Client: Let's begin with the surface this minibinder covers. The target is a carrier domain-containing protein from the FCB group, and its sequence is: MATGTWEKLRMLVSKQFSIHQRHIKPDTNIYADLGADELDILNLSIRVEETFNIHIPNEKLATLRGRAEGIVALIATLSCEQRPARTLGTLNSQGK
The 73-residue binder starts out as: NEEEEDDENLSPRDRKIRERIRIIIYYLRYYGYAYGLSAYVKAILRRVIRRLLRRASSPYLRYRLRQLLRIVQ

This is the structural model for those sequences.
């Protein structure tokens, strides 16, 4: 139902992979269908974080290799989780 | 010609590699300056850079790739 989120994500993917937005459907797999490699996934993560003002944890990056609708769900989840907790990260063990 | 100075002298493969280098530099500026790089992301970048090195022909691009590899060690 988050039509704004979907449209923004579709625009980001369209620009990054140089494809028309009409070719990007909820079941489009970024990795398999668009030929994304690991670098494309990292670059997309930056664009998503910038656009939606969220932080994508390392363990969630694999979600960006999946279907676009899964990425929308991740964005919604992170947006909800990170709205009140802008100061204290969880444990800083992986970054120290 | 003994140097790959501009994109009109680069092979199609090397032109694609140059684009990938630009993306890596953008990522490093965005994350390296503000957030630092996790070991997980460094490993991904090292893998990508080494793969590009195996394919790159231009000495200039190879030099840039080796510099980037040192940054993500």
């Amino acid at each position: 139902m988050a039509t704004g989120t979907w449209e923004k994500l579709r625009m980001l993917v369209s620009k990054q992979f140089s494809i028309h937005q009409r070719h990007i459907k909820p079941d489009t797999n970024i990795y398999a269908d668009l030929g994304a490699d690991e670098l494309d996934i990292l670059n997309l993560s930056i664009r998503v974080e910038e656009t939606f003002n969220i932080h994508i944890p390392n363990e969630k990056l694999a979600t960006l290799r999946g279907r676009a609708e899964g990425i929308v769900a991740l964005i919604a989840t992170l947006s909800c989780e990170q709205r009140p907790a802008r100061t204290l990260g969880t444990l800083n063990s992986q970054g120290k | 010609n003994e140097e790959e100075e501009d994109d009109e002298n680069l092979s199609p493969r090397d032109r694609k590699i140059r684009e990938r280098i630009r993306i890596i530099i953008y990522y490093l500026r965005y994350y390296g300056y503000a957030y630092g790089l996790s070991a997980y992301v460094k490993a991904i970048l090292r893998r990508v850079i080494r793969r590009l090195l195996r394919r790159a022909s231009s000495p200039y691009l190879r030099y840039r790739l080796r510099q980037l590899l040192r940054i993500v060690q």

Consultant: The binder covers a mostly helical face of the target. A greasy strip runs along it, made of the target's Leu39, Leu42 and Ile46. Acidic residues flank the strip: Asp37, Glu38, Asp40, Glu49 and Glu50. Arg47 is a lone positive spot among them, and Asn58 and Leu61 lie at one edge, with His55 and Ile56 in a nearby loop. The binder meets this face mainly with its helices 2 and 3. Its Ile23, Ile24, Tyr27 and Leu45 cover the greasy strip, while its Arg20 and Arg47 pair with acids. Both the structures and the outcomes we discuss are computed by a structure prediction model; no experiment has checked them.

Client: The starting design is the first reference, then. Is the Leu45 to Trp variant predicted to strengthen or weaken binding to the target?

Consultant: Predicted to weaken it, plainly, so the reference stays. Leu45, on the binder's helix 3, rests against the target's Leu42. With Trp there, the model finds no placement it trusts, so the new contacts can't be read. Trp is much larger than Leu, and the likely reason is that this spot lacks room for it.

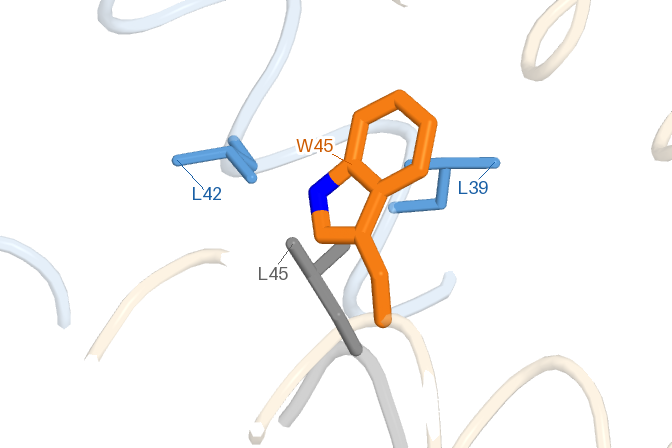
Binder Leu45 to Trp, with the old side chain in gray, the new one in orange and target residues Leu39 and Leu42 in blue. The close-ups each come from a single predicted structure, whose polar contacts are dashed; only those that persist from model to model count as bonds in the text.

Client: How would binding shift if the binder took on two swaps together, Tyr26 to Arg and Leu61 to Val?

Consultant: It would probably strengthen, by a clear margin, and this pair becomes the reference. Tyr26, on helix 2, packs on the target's Ile46 and Arg47 and hydrogen-bonds to Arg47 and Glu50. The modelled Arg26 shows only a like charge near Arg47, which should not help. Position 61, on helix 4, has no steady target contact before or after. The contacts therefore don't explain the gain, and the trial can't say which swap earns it.

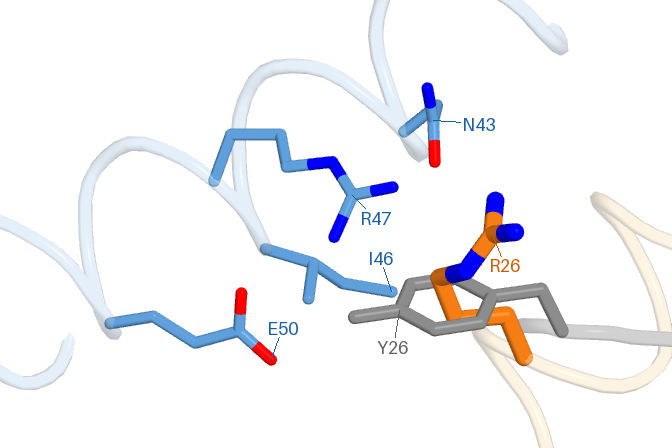
Binder Tyr26 to Arg, shown with target residues Asn43, Ile46, Arg47 and Glu50.

Client: Would you tell me whether Tyr27 to His with Tyr35 to Phe is a gain or a loss for binding?

Consultant: Seemingly a loss, and a large one, so the reference is unchanged. Tyr27, on helix 2, packs on the target's Leu42 and Ile46, and Tyr35 only grazes His55. The variant has no reliable predicted placement. His is smaller and more polar than Tyr, which probably suits a greasy patch less well, but the two swaps aren't separated here.

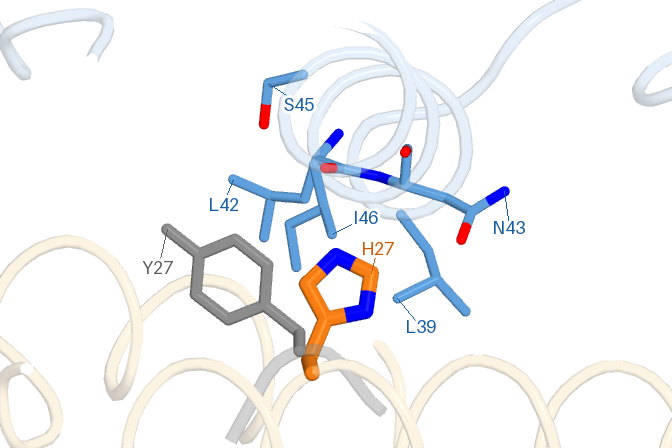
Binder Tyr27 to His, shown with target residues Leu39, Leu42, Asn43, Ser45 and Ile46.

Client: Is the Ile44 to Leu variant predicted to strengthen or weaken binding?

Consultant: Predicted to weaken it, by a lot; the reference holds. Ile44, on helix 3, packs on the target's Glu38 and Leu42. Leu is just as greasy and the same size, yet the docking becomes uncertain. The side chain's shape may matter here, though no contacts are available to confirm it.

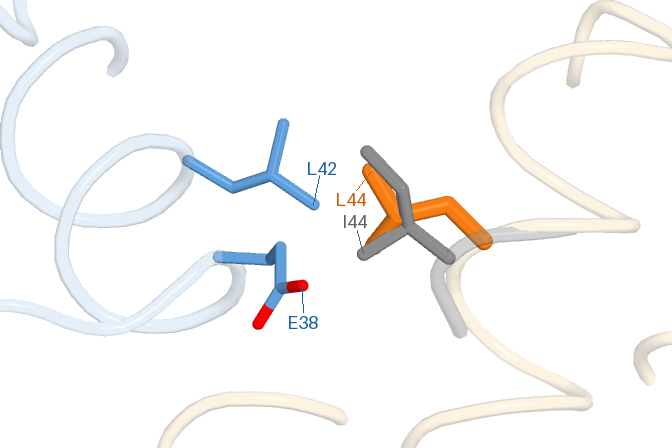
Binder Ile44 to Leu, shown with target residues Glu38 and Leu42.

Client: How would binding shift with Arg20 to His and Tyr31 to Asp together?

Consultant: It would likely weaken, and heavily, so the reference stays. Arg20, on helix 2, forms salt bridges with the target's Asp37 and Asp40 and packs on Leu39. Tyr31, on the same helix, packs on Ile46 and hydrogen-bonds to Glu49. The variant gives no dependable placement. A plausible reading is charge: the pair removes a firm positive charge and adds a negative one on a face rich in acids. How much each swap costs is unknown.

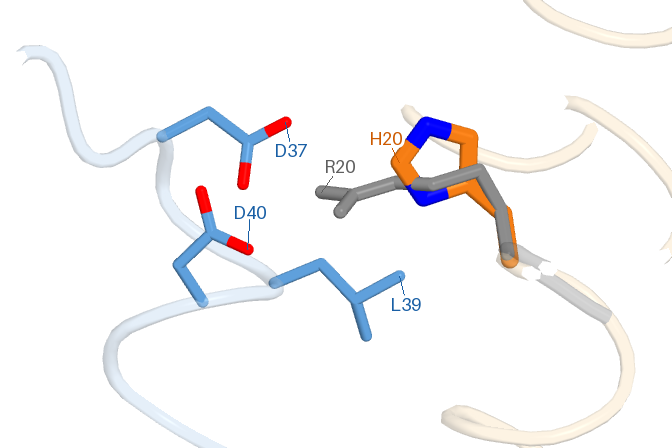
Binder Arg20 to His, laid onto the earlier design's pose, with target residues Asp37, Leu39 and Asp40.

Client: Position 31 again, then: is Tyr31 to Lys a gain or a loss, in your view?

Consultant: Seemingly a gain, a clear one, and it becomes the reference. Tyr31's packing on the target's Ile46 and its hydrogen bond to Glu49 give way to a salt bridge with Glu49, with Lys31 also lying against that residue. Opposite charges attract, which probably accounts for the improvement, and here the swap stands alone.

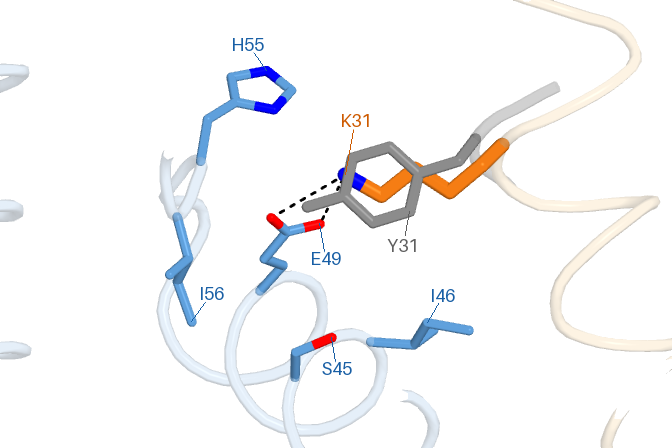
Binder Tyr31 to Lys, shown with target residues Ser45, Ile46, Glu49, His55 and Ile56.

Client: Is Arg26 to Trp predicted to strengthen or weaken binding?

Consultant: Predicted to weaken it, plainly; the reference keeps Arg26. In this reference, Arg26 makes a salt bridge with the target's Glu50 and a hydrogen bond to Asn43, and it packs on Arg47 despite the like charge. Trp26 packs on Ile46, Arg47 and Glu50 but loses both polar links. Giving up the charge pairing with Glu50 is the likely cost.

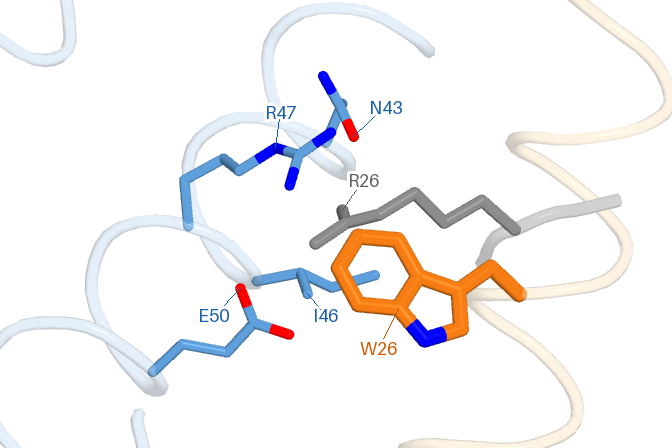
Binder Arg26 to Trp, shown with target residues Asn43, Ile46, Arg47 and Glu50.

Client: How would binding shift if Tyr30 became Met and Val41 became Met?

Consultant: It would likely weaken, by a large amount, and the reference stays. Tyr30, on helix 2, packs on the target's Ile46 and Glu50 and hydrogen-bonds to Glu49. Val41, near the start of helix 3, lightly brushes Leu42 and Asn58. The doubled variant has no trustworthy placement, so neither swap can be singled out from this trial.

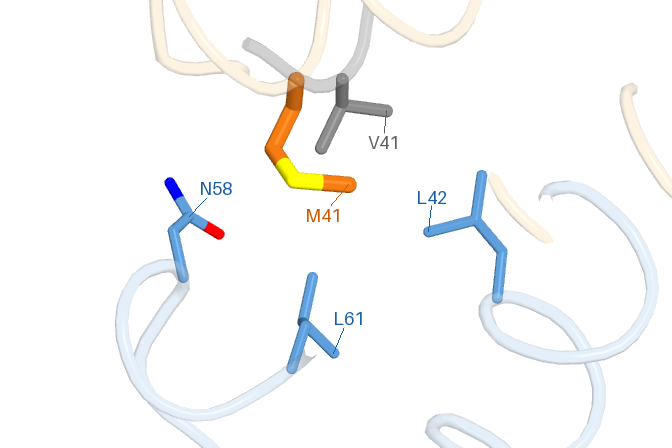
Binder Val41 to Met, shown with target residues Leu42, Asn58 and Leu61.

Client: Would you call Tyr27 to Phe, on its own, a gain or a loss?

Consultant: Seemingly a loss, a plain one, so Tyr27 remains in the reference. Phe27 still packs on the target's Leu42 and Ile46, just as Tyr27 does. All that goes is the hydroxyl group, and the listed contacts don't show why that should matter.

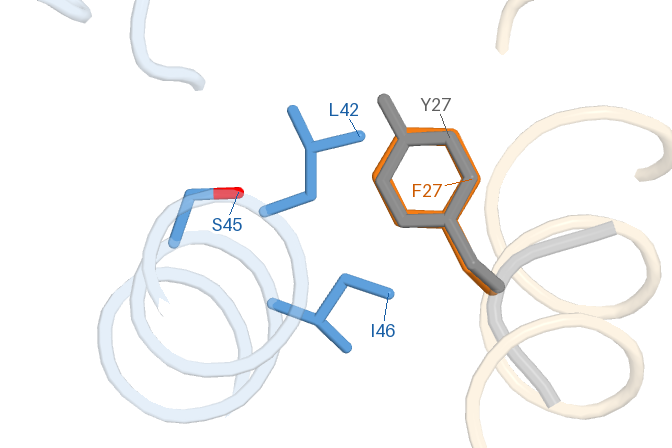
Binder Tyr27 to Phe, shown with target residues Leu42, Ser45 and Ile46.

Client: Is Tyr30 to Met with Val41 to Ile predicted to strengthen or weaken binding?

Consultant: Predicted to strengthen it, clearly, and the pair becomes the reference. Met30 keeps the packing on the target's Ile46 but drops the contacts with Glu49 and Glu50. Ile41 now packs on Asn58, where Val41 only brushed it. The earlier pair with Met30 differs from this one only at position 41, so beside Met30, Ile appears to suit that position far better than Met. Ile's extra reach over Val may help too, but that isn't isolated.

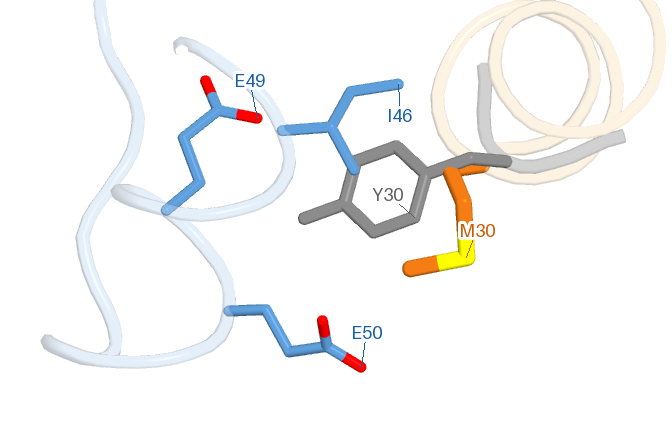
Binder Tyr30 to Met, shown with target residues Ile46, Glu49 and Glu50.

Client: How would binding shift if Met30 went back to Tyr, with Ile41 kept?

Consultant: It would probably not shift, and the reference keeps Met30. Tyr30 regains packing on the target's Glu49 and Glu50 and a hydrogen bond to Glu49, but the binder's Lys31 loses its packing on Ile46. Those changes may offset each other. Beside Ile41, then, Tyr and Met look interchangeable at position 30.

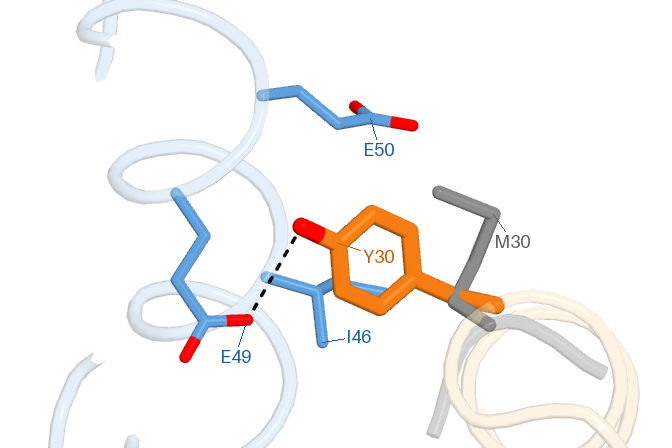
Binder Met30 to Tyr, shown with target residues Ile46, Glu49 and Glu50.

Client: And Met30 to Tyr together with Leu68 to Arg: a gain or a loss?

Consultant: Seemingly a loss, and a severe one; the reference stays. Tyr30 alone made little difference, so suspicion falls on Arg68. Leu68, on helix 4, has no steady contact with the target, and the variant has no clear placement. Putting a charge where a greasy residue sat may disturb the binder itself, though the contacts can't show that.

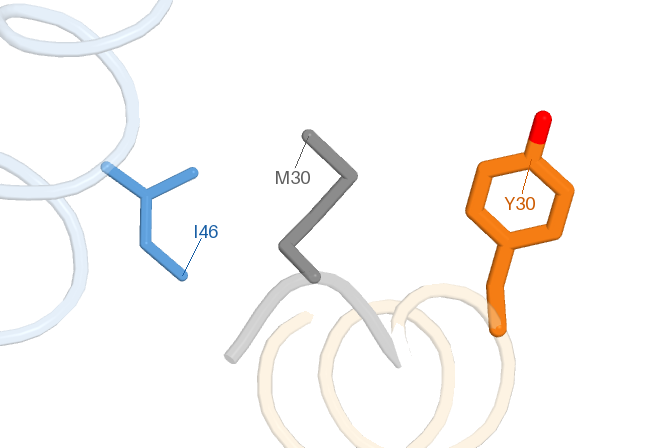
Binder Met30 to Tyr, laid onto the earlier design's pose, with target residue Ile46.

Client: Is the variant with Asn9 to Leu and Tyr40 to Phe predicted to strengthen or weaken binding?

Consultant: Neither; predicted binding stays about the same, and so does the reference. Asn9, on helix 1, has no steady target contact, and nor does Leu9. Tyr40, on helix 3, lightly touches the target's Asn58 and Leu61, and Phe40 lightly touches Asn58. With so little contact at stake, a flat result is unsurprising.

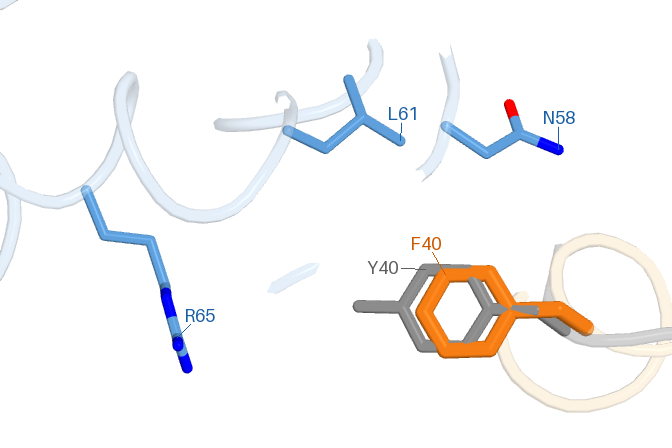
Binder Tyr40 to Phe, shown with target residues Asn58, Leu61 and Arg65.

Client: How would binding shift with Ile23 to Thr?

Consultant: It would likely weaken, plainly; the reference keeps Ile23. On helix 2, Thr23 still packs on the target's Leu39 and Asn43, as Ile23 does, but the binder's Arg26 loses its salt bridge with Glu50. Thr is also less greasy than Ile, a probable handicap against Leu39.

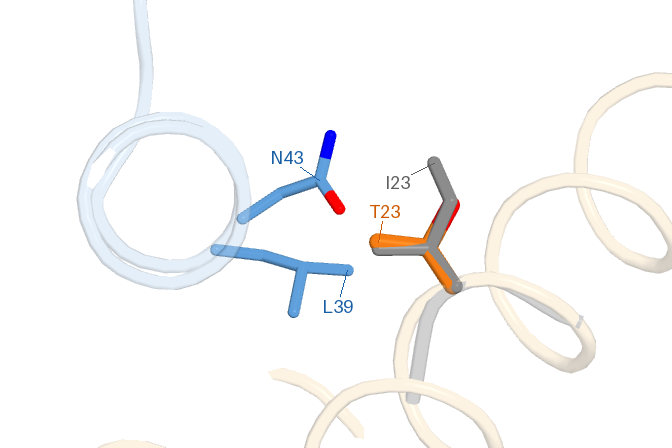
Binder Ile23 to Thr, shown with target residues Leu39 and Asn43.

Client: What about Ile23 to Leu: a gain or a loss?

Consultant: Seemingly a loss, and a large one, so the reference is unchanged. Leu23 also keeps the packing on Leu39 and Asn43, and the binder's Tyr40 gains packing on Asn58. Arg26 again loses its salt bridge with Glu50. That lost link may contribute, but it doesn't explain why Leu fares so badly.

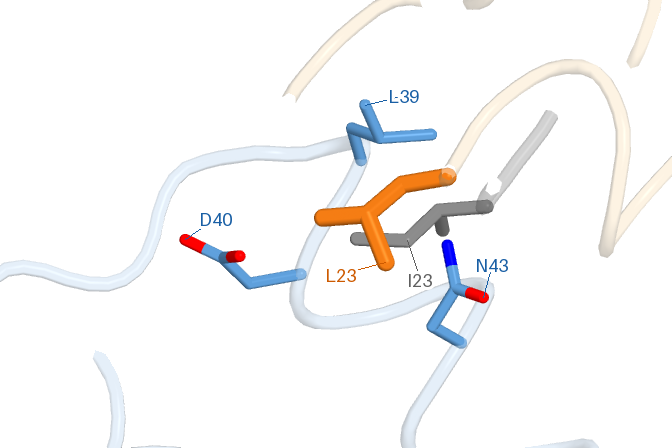
Binder Ile23 to Leu, shown with target residues Leu39, Asp40 and Asn43.

Client: Is Tyr27 to Phe with Arg47 to Lys predicted to strengthen or weaken binding?

Consultant: Predicted to weaken it, greatly, and the reference stays. Phe27 again keeps its packing on the target's Leu42 and Ile46. The binder's Arg47, on helix 3, has a salt bridge with Glu38, while Lys47 has no steady target contact. Lys31 gains a hydrogen bond to the backbone of Ile56 but loses its packing on Ile46, and Ile41 loses Asn58. Losing the Glu38 pairing probably hurts, but Phe27 was unfavorable by itself, so the blame can't be divided.

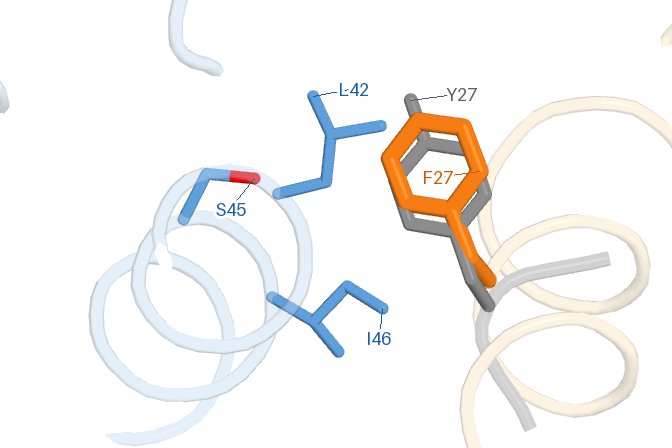
Binder Tyr27 to Phe, shown with target residues Leu42, Ser45 and Ile46.

Client: Where does that leave the best design?

Consultant: It is the current reference, with Arg26, Met30, Lys31, Ile41 and Val61. It is predicted to bind far better than the starting design, in a confidently modelled pose, though whether it really binds is unknown. Its sequence is: NEEEEDDENLSPRDRKIRERIRIIIRYLRMKGYAYGLSAYIKAILRRVIRRLLRRASSPYVRYRLRQLLRIVQ

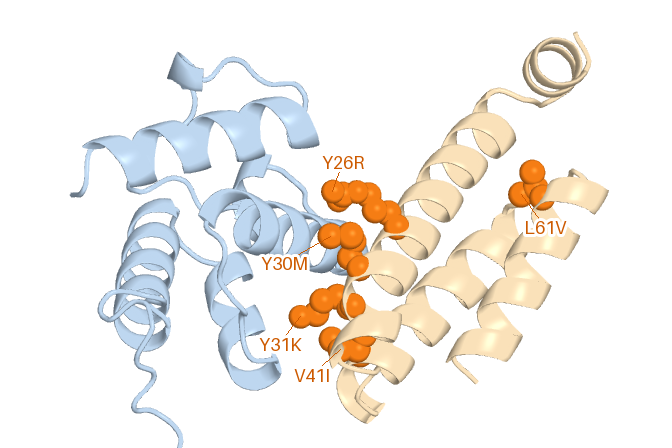
The whole final complex, with the target in pale blue, the binder in pale orange and the side chains that differ from the start as orange spheres.

Client: So what does this target want from a binder?

Consultant: The predictions favor a snug, greasy core with positive charges around it. For the core, they favor keeping Ile23, Tyr27, Ile44 and Leu45 against the target's Leu39, Leu42 and Ile46. Even close substitutes, such as Leu for Ile or Phe for Tyr, are predicted to cost binding, although their contacts often look unchanged.

Around that core, positive side chains suit the acids. Lys31 facing Glu49 is the clearest case, as it was tried alone. Arg26 beats Trp at its position, but its gain over Tyr came alongside Val61. Arg20 with Asp37 and Asp40, and Arg47 with Glu38, also look worth keeping, though each was changed only as part of a pair.

At the edge, Ile41 against Asn58 is favored over Met, and position 30 accepts Met or Tyr beside it. What to avoid is negative charge facing the acids, extra bulk at position 45 and, more tentatively, a charge at position 68, away from the interface.